Reading paired edits at a minibinder interface

The target is an Xcc1710-like domain-containing protein from Pseudomonadota.

Target sequence: MQIRLDMPSGQNVIRSYARGQVTINREIYRTSVLVSPERIVADWPPQSFVALAPAHFEPVAALAPEIVLIGTGARLRFPPPGLVEPLARAGIGFEIMDTGAACRTYNVLMAEGRRVVAALLMIEGEAD

Starting binder sequence: QRSSEEERRFLRFLFRTSRFILRLLRRLLRRAKKDDPDKKEVVSEMMQHGRERLRYYAKQAPDELKEMRRRFERVARRFRRRFLQ

Here is the predicted structure of the unmutated complex.
């Protein structure tokens, strides 16, 4: 899926997404990734929703966003409350989305000057 | 004690998140033009996801989240009146 956005250089832009990958700027990422306007953290450890643990949100909180978009893959999935405790402790707002929605929403919020992090799990699954 | 305090902390966090998202949605709605399909799509997605989040987590404390759900419904009606037929 290509995402069209007329944006200035210097901020990280999600250009496209597909099963198993997300293109940020001009680079393809095939594992879970954290994206902010200024930083890309390419080695985010959880590779699936079931693998998520509270510790995985510590590096998200360290990016100090005002809001986190949690992209849960192909489908919307809600973590149990304790899973996002590091965000709650830091007072960082969150929203849960499928990964495609998170990518599209990240670009618009970034373009509006918001301090946003997209915490992306790759879109998984066999060809449905 | 600890379990109850954790639940209260999460509910406060959920409330604050929802208030922040509502402020974002209202700001985006004011700035969205009829010919801005990307911004319109994102507003629609954020409204839908915020409503689903509140629905999912409200099982634990529906009364405390009732007002926030009402606010999301008001924003959704405003969006439909202005951008969808």
């Amino acid at each position: 899926m290509q995402i069209r956005l007329d944006m200035p250089s210097g901020q990280n832009v999600i250009r496209s997404y597909a099963r198993g990958q997300v293109t940020i700027n001009r680079e393809i990422y095939r594992t879970s990734v954290l994206v902010s306007p200024e930083r890309i953290v390419a080695d985010w450890p959880p590779q699936s929703f079931v693998a998520l643990a509270p510790a995985h949100f510590e590096p998200v909180a360290a990016l100090a966003p005002e809001i986190v978009l949690i992209g849960t893959g192909a489908r919307l999935r809600f973590p149990p409350p304790g899973l996002v405790e590091p965000l709650a402790r830091a007072g960082i707002g969150f929203e849960i989305m499928d990964t495609g929605a998170a990518c599209r929403t990240y670009n618009v919020l970034m373009a509006e000057g918001r301090r946003v992090v997209a915490a992306l799990l790759m879109i998984e699954g066999e060809a449905d | 004690q600890r379990s109850s305090e954790e639940e209260r902390r999460f509910l406060r966090f959920l409330f604050r998140t929802s208030r922040f998202i509502l402020r974002l949605l209202r700001r985006l709605l004011r700035r969205a033009k009829k010919d801005d399909p990307d911004k319109k799509e994102v507003v629609s997605e954020m409204m839908q996801h915020g409503r689903e989040r509140l629905r999912y987590y409200a099982k634990q404390a529906p009364d405390e989240l009732k007002e926030m759900r009402r606010r999301f419904e008001r924003v959704a009606r405003r969006f439909r009146r202005r951008f969808l037929q």

Every structure here is a computed model, and every verdict on binding is a prediction drawn from how the modelled interface scores, not a laboratory measurement.

1. Design 1 applies R9F and R31E, both in the binder's helix 1, to the starting design, which is the first running best. Here's my read on R9F with R31E: probably no real difference in predicted affinity, so the running best stays as it is. Binder R9 forms a salt bridge with target E85; F9 gives that up and packs on target A88 instead. Binder R31 pairs with target E112, while E31 sets a second negative charge beside it. That second change looks unfavorable on charge alone, so the two edits may be offsetting each other, but the pair can't show it.

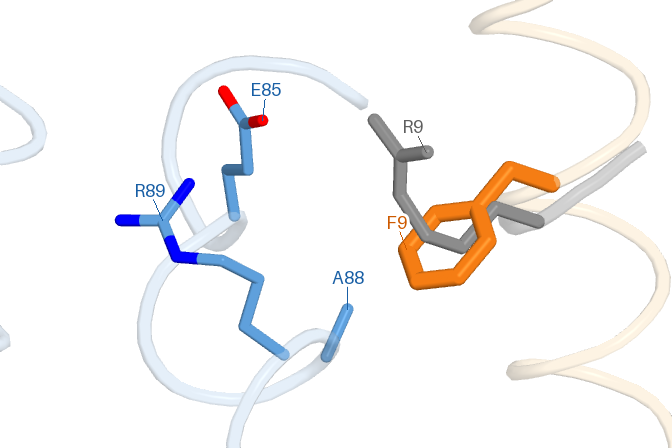
Close-up of R9F, with the old side chain in gray, the new one in orange and target residues E85, A88 and R89 in blue. Dashes in these pictures mark polar contacts in a single prediction; the text counts only contacts that most of the models share.

2. Design 2 applies T17W in helix 1 and Y57W in helix 2 to the running best. Relative to the running best, the pair makes the predicted interaction with the target much weaker, and neither edit is kept. W17 still packs on target G93 and F94 and adds a hydrogen bond to the backbone of F94. Y57 starts out packed on target F78 and P81, with its side chain hydrogen-bonded to the backbone of P79. W57 loses all three and rests on P79, F94 and I96. Around them, binder F13 loses L87 and F20 loses I67. The likely problem is bulk: two large side chains seem to disturb packing that was already in place.

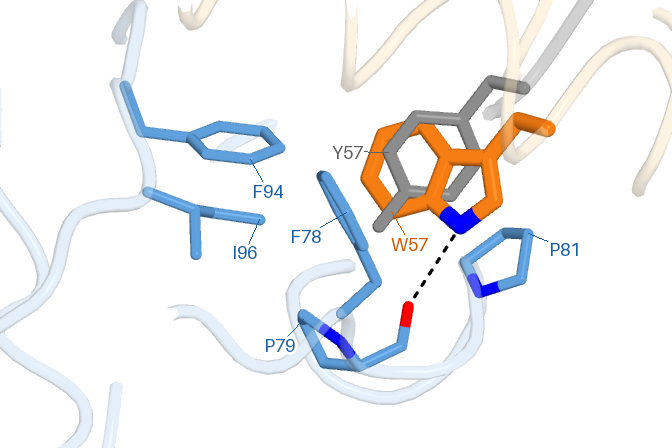
Close-up of Y57W, with target residues F78, P79, P81, F94 and I96.

3. Design 3 applies L28Y in helix 1 and E41H in helix 2 to the running best. Scored together, they get a verdict of predicted loss, and the running best stands. L28 packs on target E112; Y28 keeps that contact and adds L109. E41 packs on target R104 and forms a salt bridge with it, whereas H41 keeps only a hydrogen bond. One possible reason is size, with the tyrosine ring fitting less comfortably than leucine beside E112, but the loss can't be assigned to either edit.

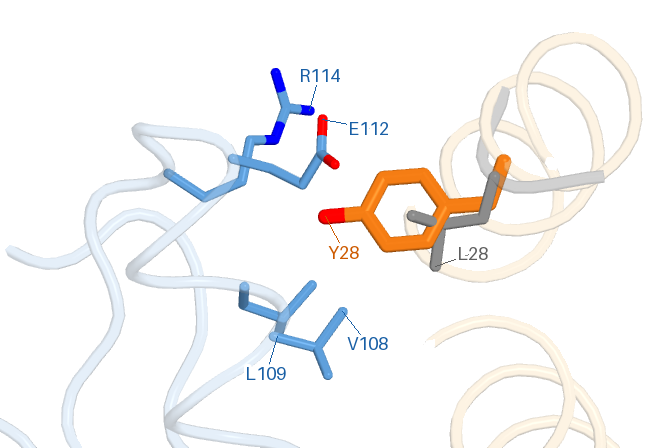
Close-up of L28Y, with target residues V108, L109, E112 and R114.

4. Design 4 applies L28F in helix 1 and D38N, at the start of helix 2, to the running best. The log entry for this pair against the running best reads: predicted worse. Neither edit is carried forward. F28 holds on to target E112 and gains V108. Position 38 has only marginal contact with target R4 and V108, both before and after the edit. Phenylalanine has no hydroxyl, so if position 28 is responsible, the bulk of an aromatic ring is a likelier culprit than polarity.

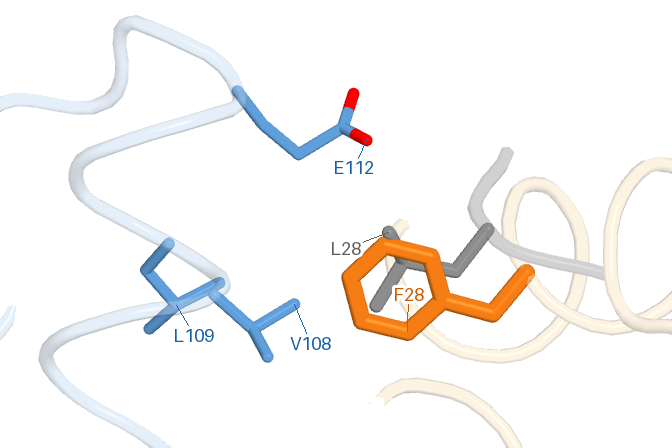
Close-up of L28F, with target residues V108, L109 and E112.

5. Design 5 applies F13Y in helix 1 and V42Y in helix 2 to the running best. If this pair is tested, it should come out far behind the running best, which is therefore unchanged. F13 sits in a greasy patch of the target made by L87, A88, I92, G93 and F94. Y13 keeps all of these but G93, and its side chain hydrogen-bonds to the backbone of I92. V42 packs on target T105 and V108; Y42 keeps only V108. Elsewhere, the hydrogen bond from the backbone of binder G50 to target E95 disappears. The new polar group at position 13 may suit that greasy patch poorly, though V42Y could matter just as much.

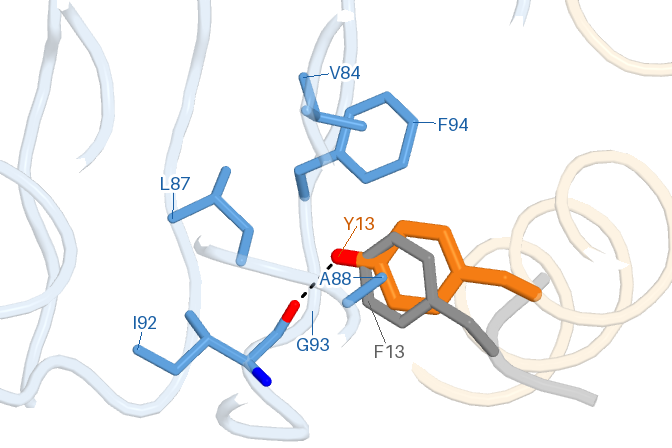
Close-up of F13Y, with target residues V84, L87, A88, I92, G93 and F94.

6. Design 6 applies F10I in helix 1 and E52N in helix 2 to the running best. The interaction made by this variant is predicted to lose strength against the running best, so both edits are dropped. F10 and I10 both pack on target P81. E52 packs on target L76 and F78, while the shorter N52 reaches only L76. Two small losses may add up here: the aromatic ring facing P81 and the contact with F78.

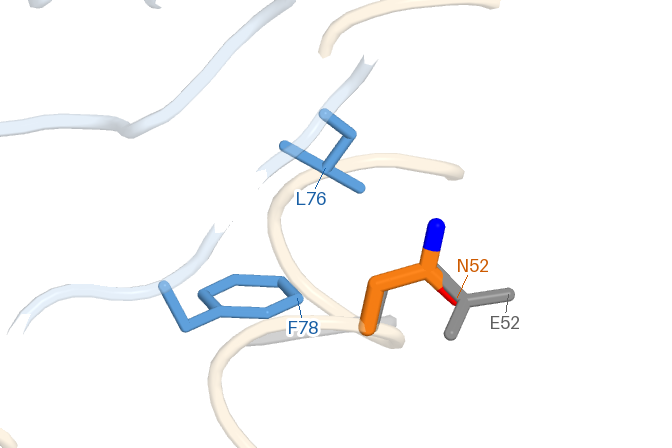
Close-up of E52N, with target residues L76 and F78.

7. Design 7 applies R9H and L24W, both in helix 1, to the running best. Here's my read on R9H with L24W: probably a large loss in predicted affinity, and the running best holds. H9 no longer has the salt bridge to target E85 and makes only slight contact there. L24 packs on target R114, and W24 covers both L109 and R114. More contact at position 24 comes with a worse result, so the contact list doesn't explain the size of the drop. Tryptophan's bulk is one possible cause.

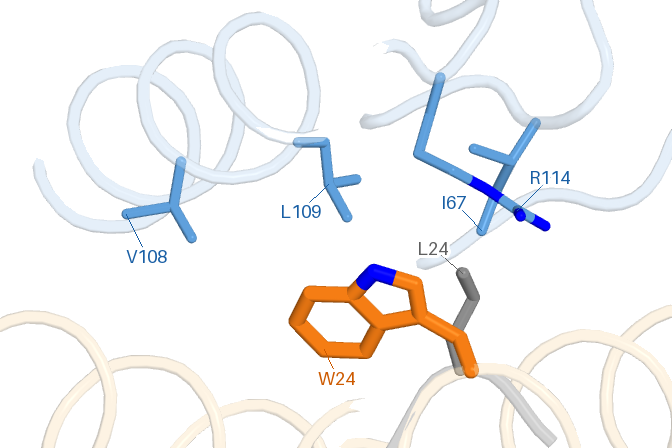
Close-up of L24W, with target residues I67, V108, L109 and R114.

8. Design 8 applies F10L in helix 1 and Y56K in helix 2 to the running best. Relative to the running best, the pair makes the predicted interaction weaker, and neither edit is kept. On paper little changes: L10 still packs on target P81, and K56 still packs on target F78, as Y56 did. Both edits remove an aromatic ring. The loss of the ring at position 10 would fit with the result for F10I, but this pair doesn't separate the two positions.

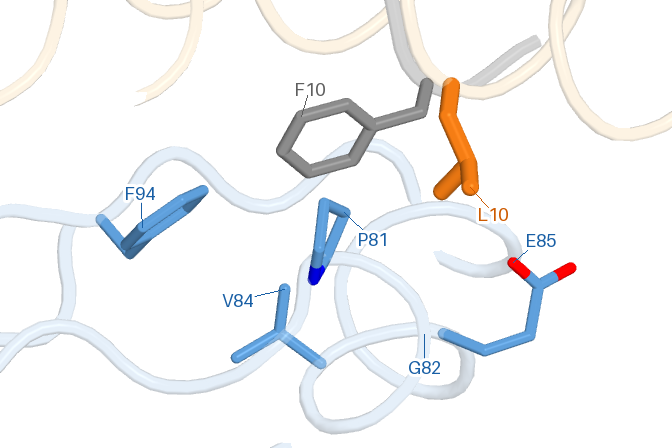
Close-up of F10L, with target residues P81, G82, V84, E85 and F94.

9. Design 9 applies F13Y in helix 1 and Y57I in helix 2 to the running best. Scored together, they get a verdict of predicted loss, and the running best remains. Y13 again trades its G93 contact for a hydrogen bond to the backbone of target I92. I57 has no steady contact with the target, so the packing on F78 and P81 and the hydrogen bond to the backbone of P79 all go. The salt bridge from binder R9 to target E85 is lost as well. Isoleucine can't replace tyrosine's hydrogen bond, which probably contributes to the loss.

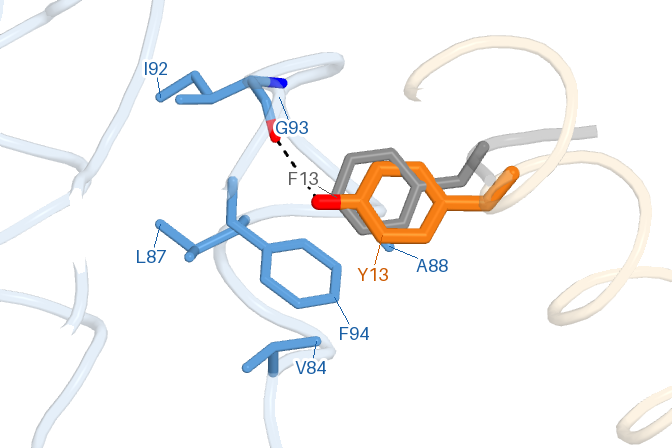
Close-up of F13Y in the design that also carries Y57I, with target residues V84, L87, A88, I92, G93 and F94.

10. Design 10 applies I21T in helix 1 and E41N in helix 2 to the running best. The log entry for this pair against the running best reads: predicted worse. Neither edit goes forward. I21 packs on target I67 and E95; T21 loses I67 but forms a hydrogen bond with E95. N41 has no steady contact, so both the packing and the salt bridge with target R104 are gone. The backbone hydrogen bond from G50 to E95 also drops out. Threonine is smaller and more polar than isoleucine, which probably makes it a poorer partner for I67.

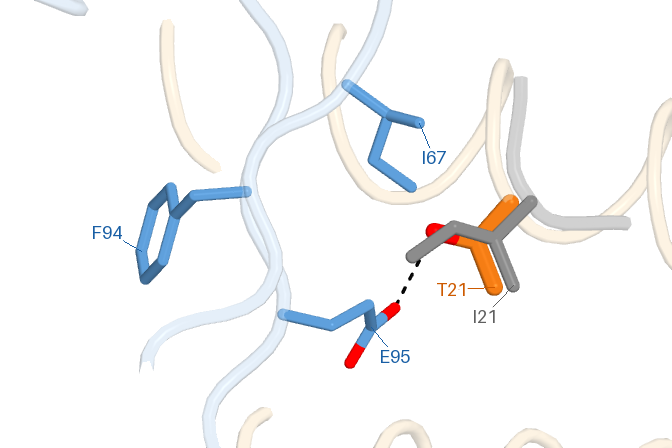
Close-up of I21T, with target residues I67, F94 and E95.

11. Design 11 applies T17Y in helix 1 and G50H in helix 2 to the running best. If this pair is tested, it should come out behind the running best, which stays in place. Y17 keeps target G93 and F94, and adds both packing and a hydrogen bond with E95. H50 also hydrogen-bonds to E95, in place of the bond from G50's backbone. Meanwhile binder F13 loses L87, F20 loses E66 and I21 loses I67. The added bulk may be gaining local contacts at the expense of its neighbors.

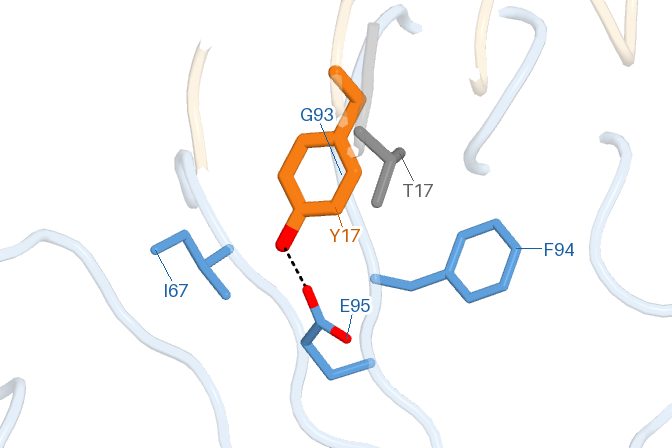
Close-up of T17Y, with target residues I67, G93, F94 and E95.

12. Design 12 applies R31M in helix 1 and Y57Q in helix 2 to the running best. The interaction made by this variant is predicted to lose a great deal of strength against the running best, so neither edit is kept. M31 still packs on target E112 but can't form the salt bridge. Q57 is left with a faint contact to target F94, having lost F78, P81 and the hydrogen bond to the backbone of P79. Losing tyrosine's contacts is a plausible main cause, though R31M may add to it.

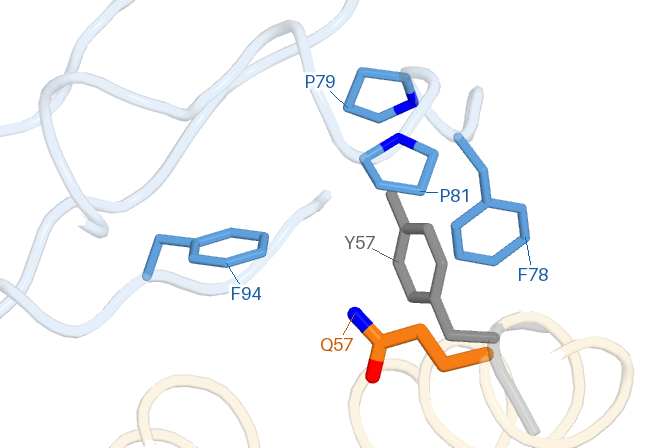
Close-up of Y57Q, with target residues F78, P79, P81 and F94.

13. Design 13 applies R9A in helix 1 and E41R in helix 2 to the running best. Here's my read on R9A with E41R: probably a gain in predicted affinity, and this design becomes the new running best. The contacts alone would not suggest it. A9 has no steady contact and gives up the salt bridge with target E85. R41 still packs on target R104 but replaces a salt bridge with two like charges close together. The contacts don't explain the gain, and the pair doesn't show which edit brings it.

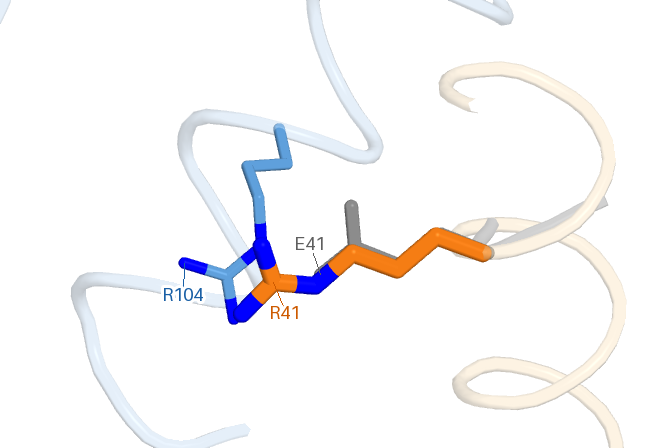
Close-up of E41R, with target residue R104.

14. Design 14 applies F13V in helix 1 and R41H in helix 2 to the new running best, which carries A9 and R41. Relative to the running best, the pair makes the predicted interaction weaker, and both edits are set aside. V13 keeps target A88 and F94 and picks up G91, but loses L87 and I92. H41 still packs on target R104, without the close like charge. Valine is probably too small to fill the space phenylalanine occupies, though R41H may also contribute.

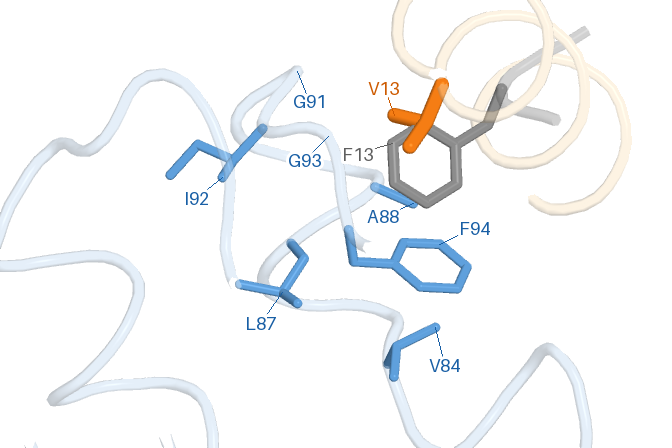
Close-up of F13V, with target residues V84, L87, A88, G91, I92, G93 and F94.

15. Design 15 applies R16M in helix 1 and R53V in helix 2 to the running best. Scored together, they get a verdict of predicted loss, and the running best is unchanged. R16 makes only slight contact with target A88, and M16 makes none that lasts. R53 packs on target F78, F94 and E95 and forms a salt bridge with E95. V53 packs on F78 and I96 only. An uncharged side chain can't pair with E95, which is the likeliest reason for the drop.

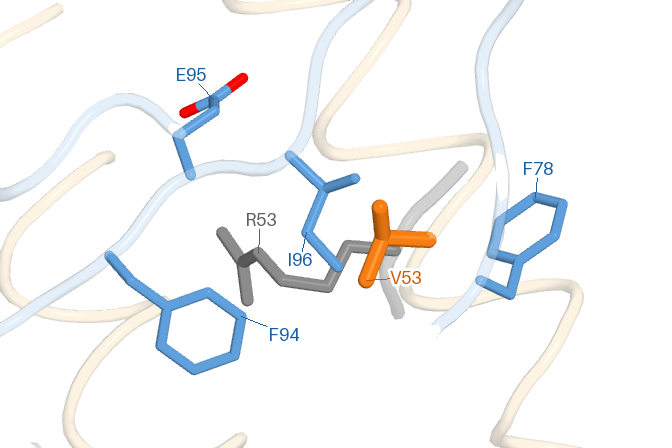
Close-up of R53V, with target residues F78, F94, E95 and I96.

16. Design 16 applies I21W in helix 1 and R53W in helix 2 to the running best. The log entry for this pair against the running best reads: predicted far worse. Neither edit is carried forward. W21 keeps target I67 and E95 and adds L69. W53 keeps its packing on F78, F94 and E95 and gains a hydrogen bond to the backbone of F94, but the salt bridge with E95 is gone. That lost charge pair is a reasonable suspect, and the bulk of two tryptophans may add to the cost.

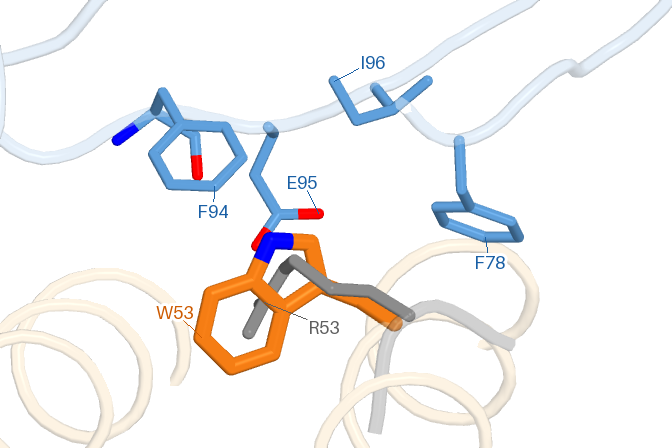
Close-up of R53W, with target residues F78, F94, E95 and I96.

17. Design 17 applies R27K in helix 1 and Y56K in helix 2 to the running best. If this pair is tested, it should come out ahead of the running best, and it takes over that role. K27 keeps a positive charge near target R114, just as R27 did. K56 packs on target F78, as Y56 did, while R53 loses its own contact with F78. Nothing in these contacts accounts for the gain. Y56K also appears in design 8, which is predicted worse, so its effect may depend on what accompanies it.

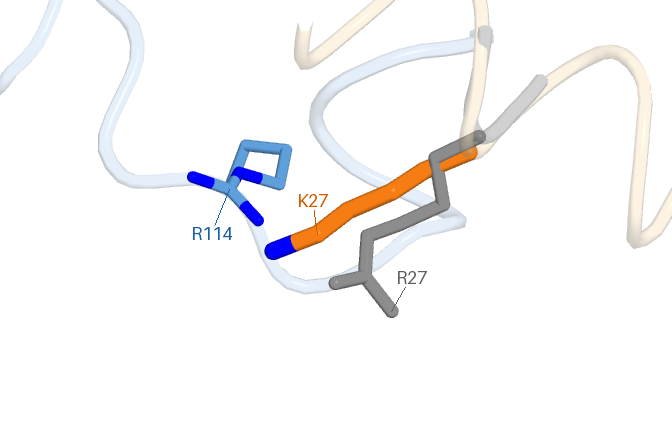
Close-up of R27K, with target residue R114.

The overall best is design 17, predicted to bind better than the starting design. It differs from the start by R9A, R27K, E41R and Y56K.

Final binder sequence: QRSSEEERAFLRFLFRTSRFILRLLRKLLRRAKKDDPDKKRVVSEMMQHGRERLRKYAKQAPDELKEMRRRFERVARRFRRRFLQ

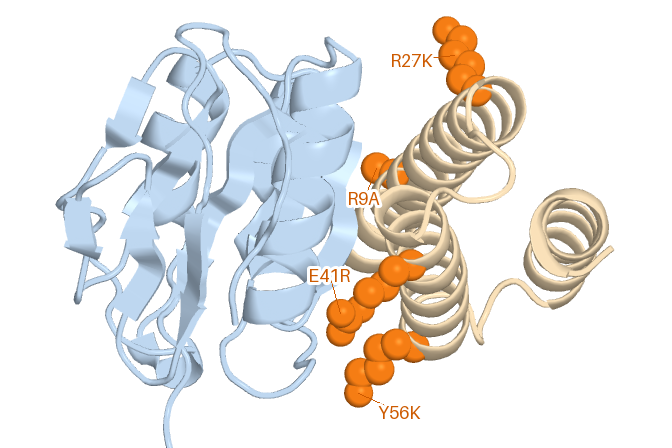
The whole final complex, with the target in pale blue, the binder in pale orange and the side chains that differ from the start as orange spheres.

What does this target want from a binder? Every design changes two positions at once, so these lessons are leanings in the predictions, not proof about single residues.

The predictions favor keeping the greasy face of helix 1. At F13, both tyrosine and valine appear only in weaker designs, which suggests a large, nonpolar ring for the patch around L87, A88, I92 and F94. F10 seems to prefer its ring to isoleucine or leucine against P81. I21 does poorly as threonine or tryptophan, so a mid-sized greasy side chain looks best beside I67. L24 and L28 also look better as leucine than as the larger aromatics tried, and T17 better as a small residue.

On helix 2, Y57 stands out: tryptophan, isoleucine and glutamine all come with losses, and none keeps its contacts with F78, P81 and the backbone of P79. R53 should probably stay positive to pair with E95. V42, G50 and E52 are each changed once, always in a weaker design, so leaving them alone is the cautious choice.

Charge at the edges is harder to read. R9 and E41 both form salt bridges, yet the design that replaces them with alanine and arginine is predicted better. Histidine and asparagine at position 41 appear only in weaker designs. Lysines at 27 and 56 are favored together, for reasons the contacts don't show.

The habits to avoid are adding bulk where packing is already good, putting polar groups into the greasy patch, and assuming that more contacts mean a stronger predicted interaction.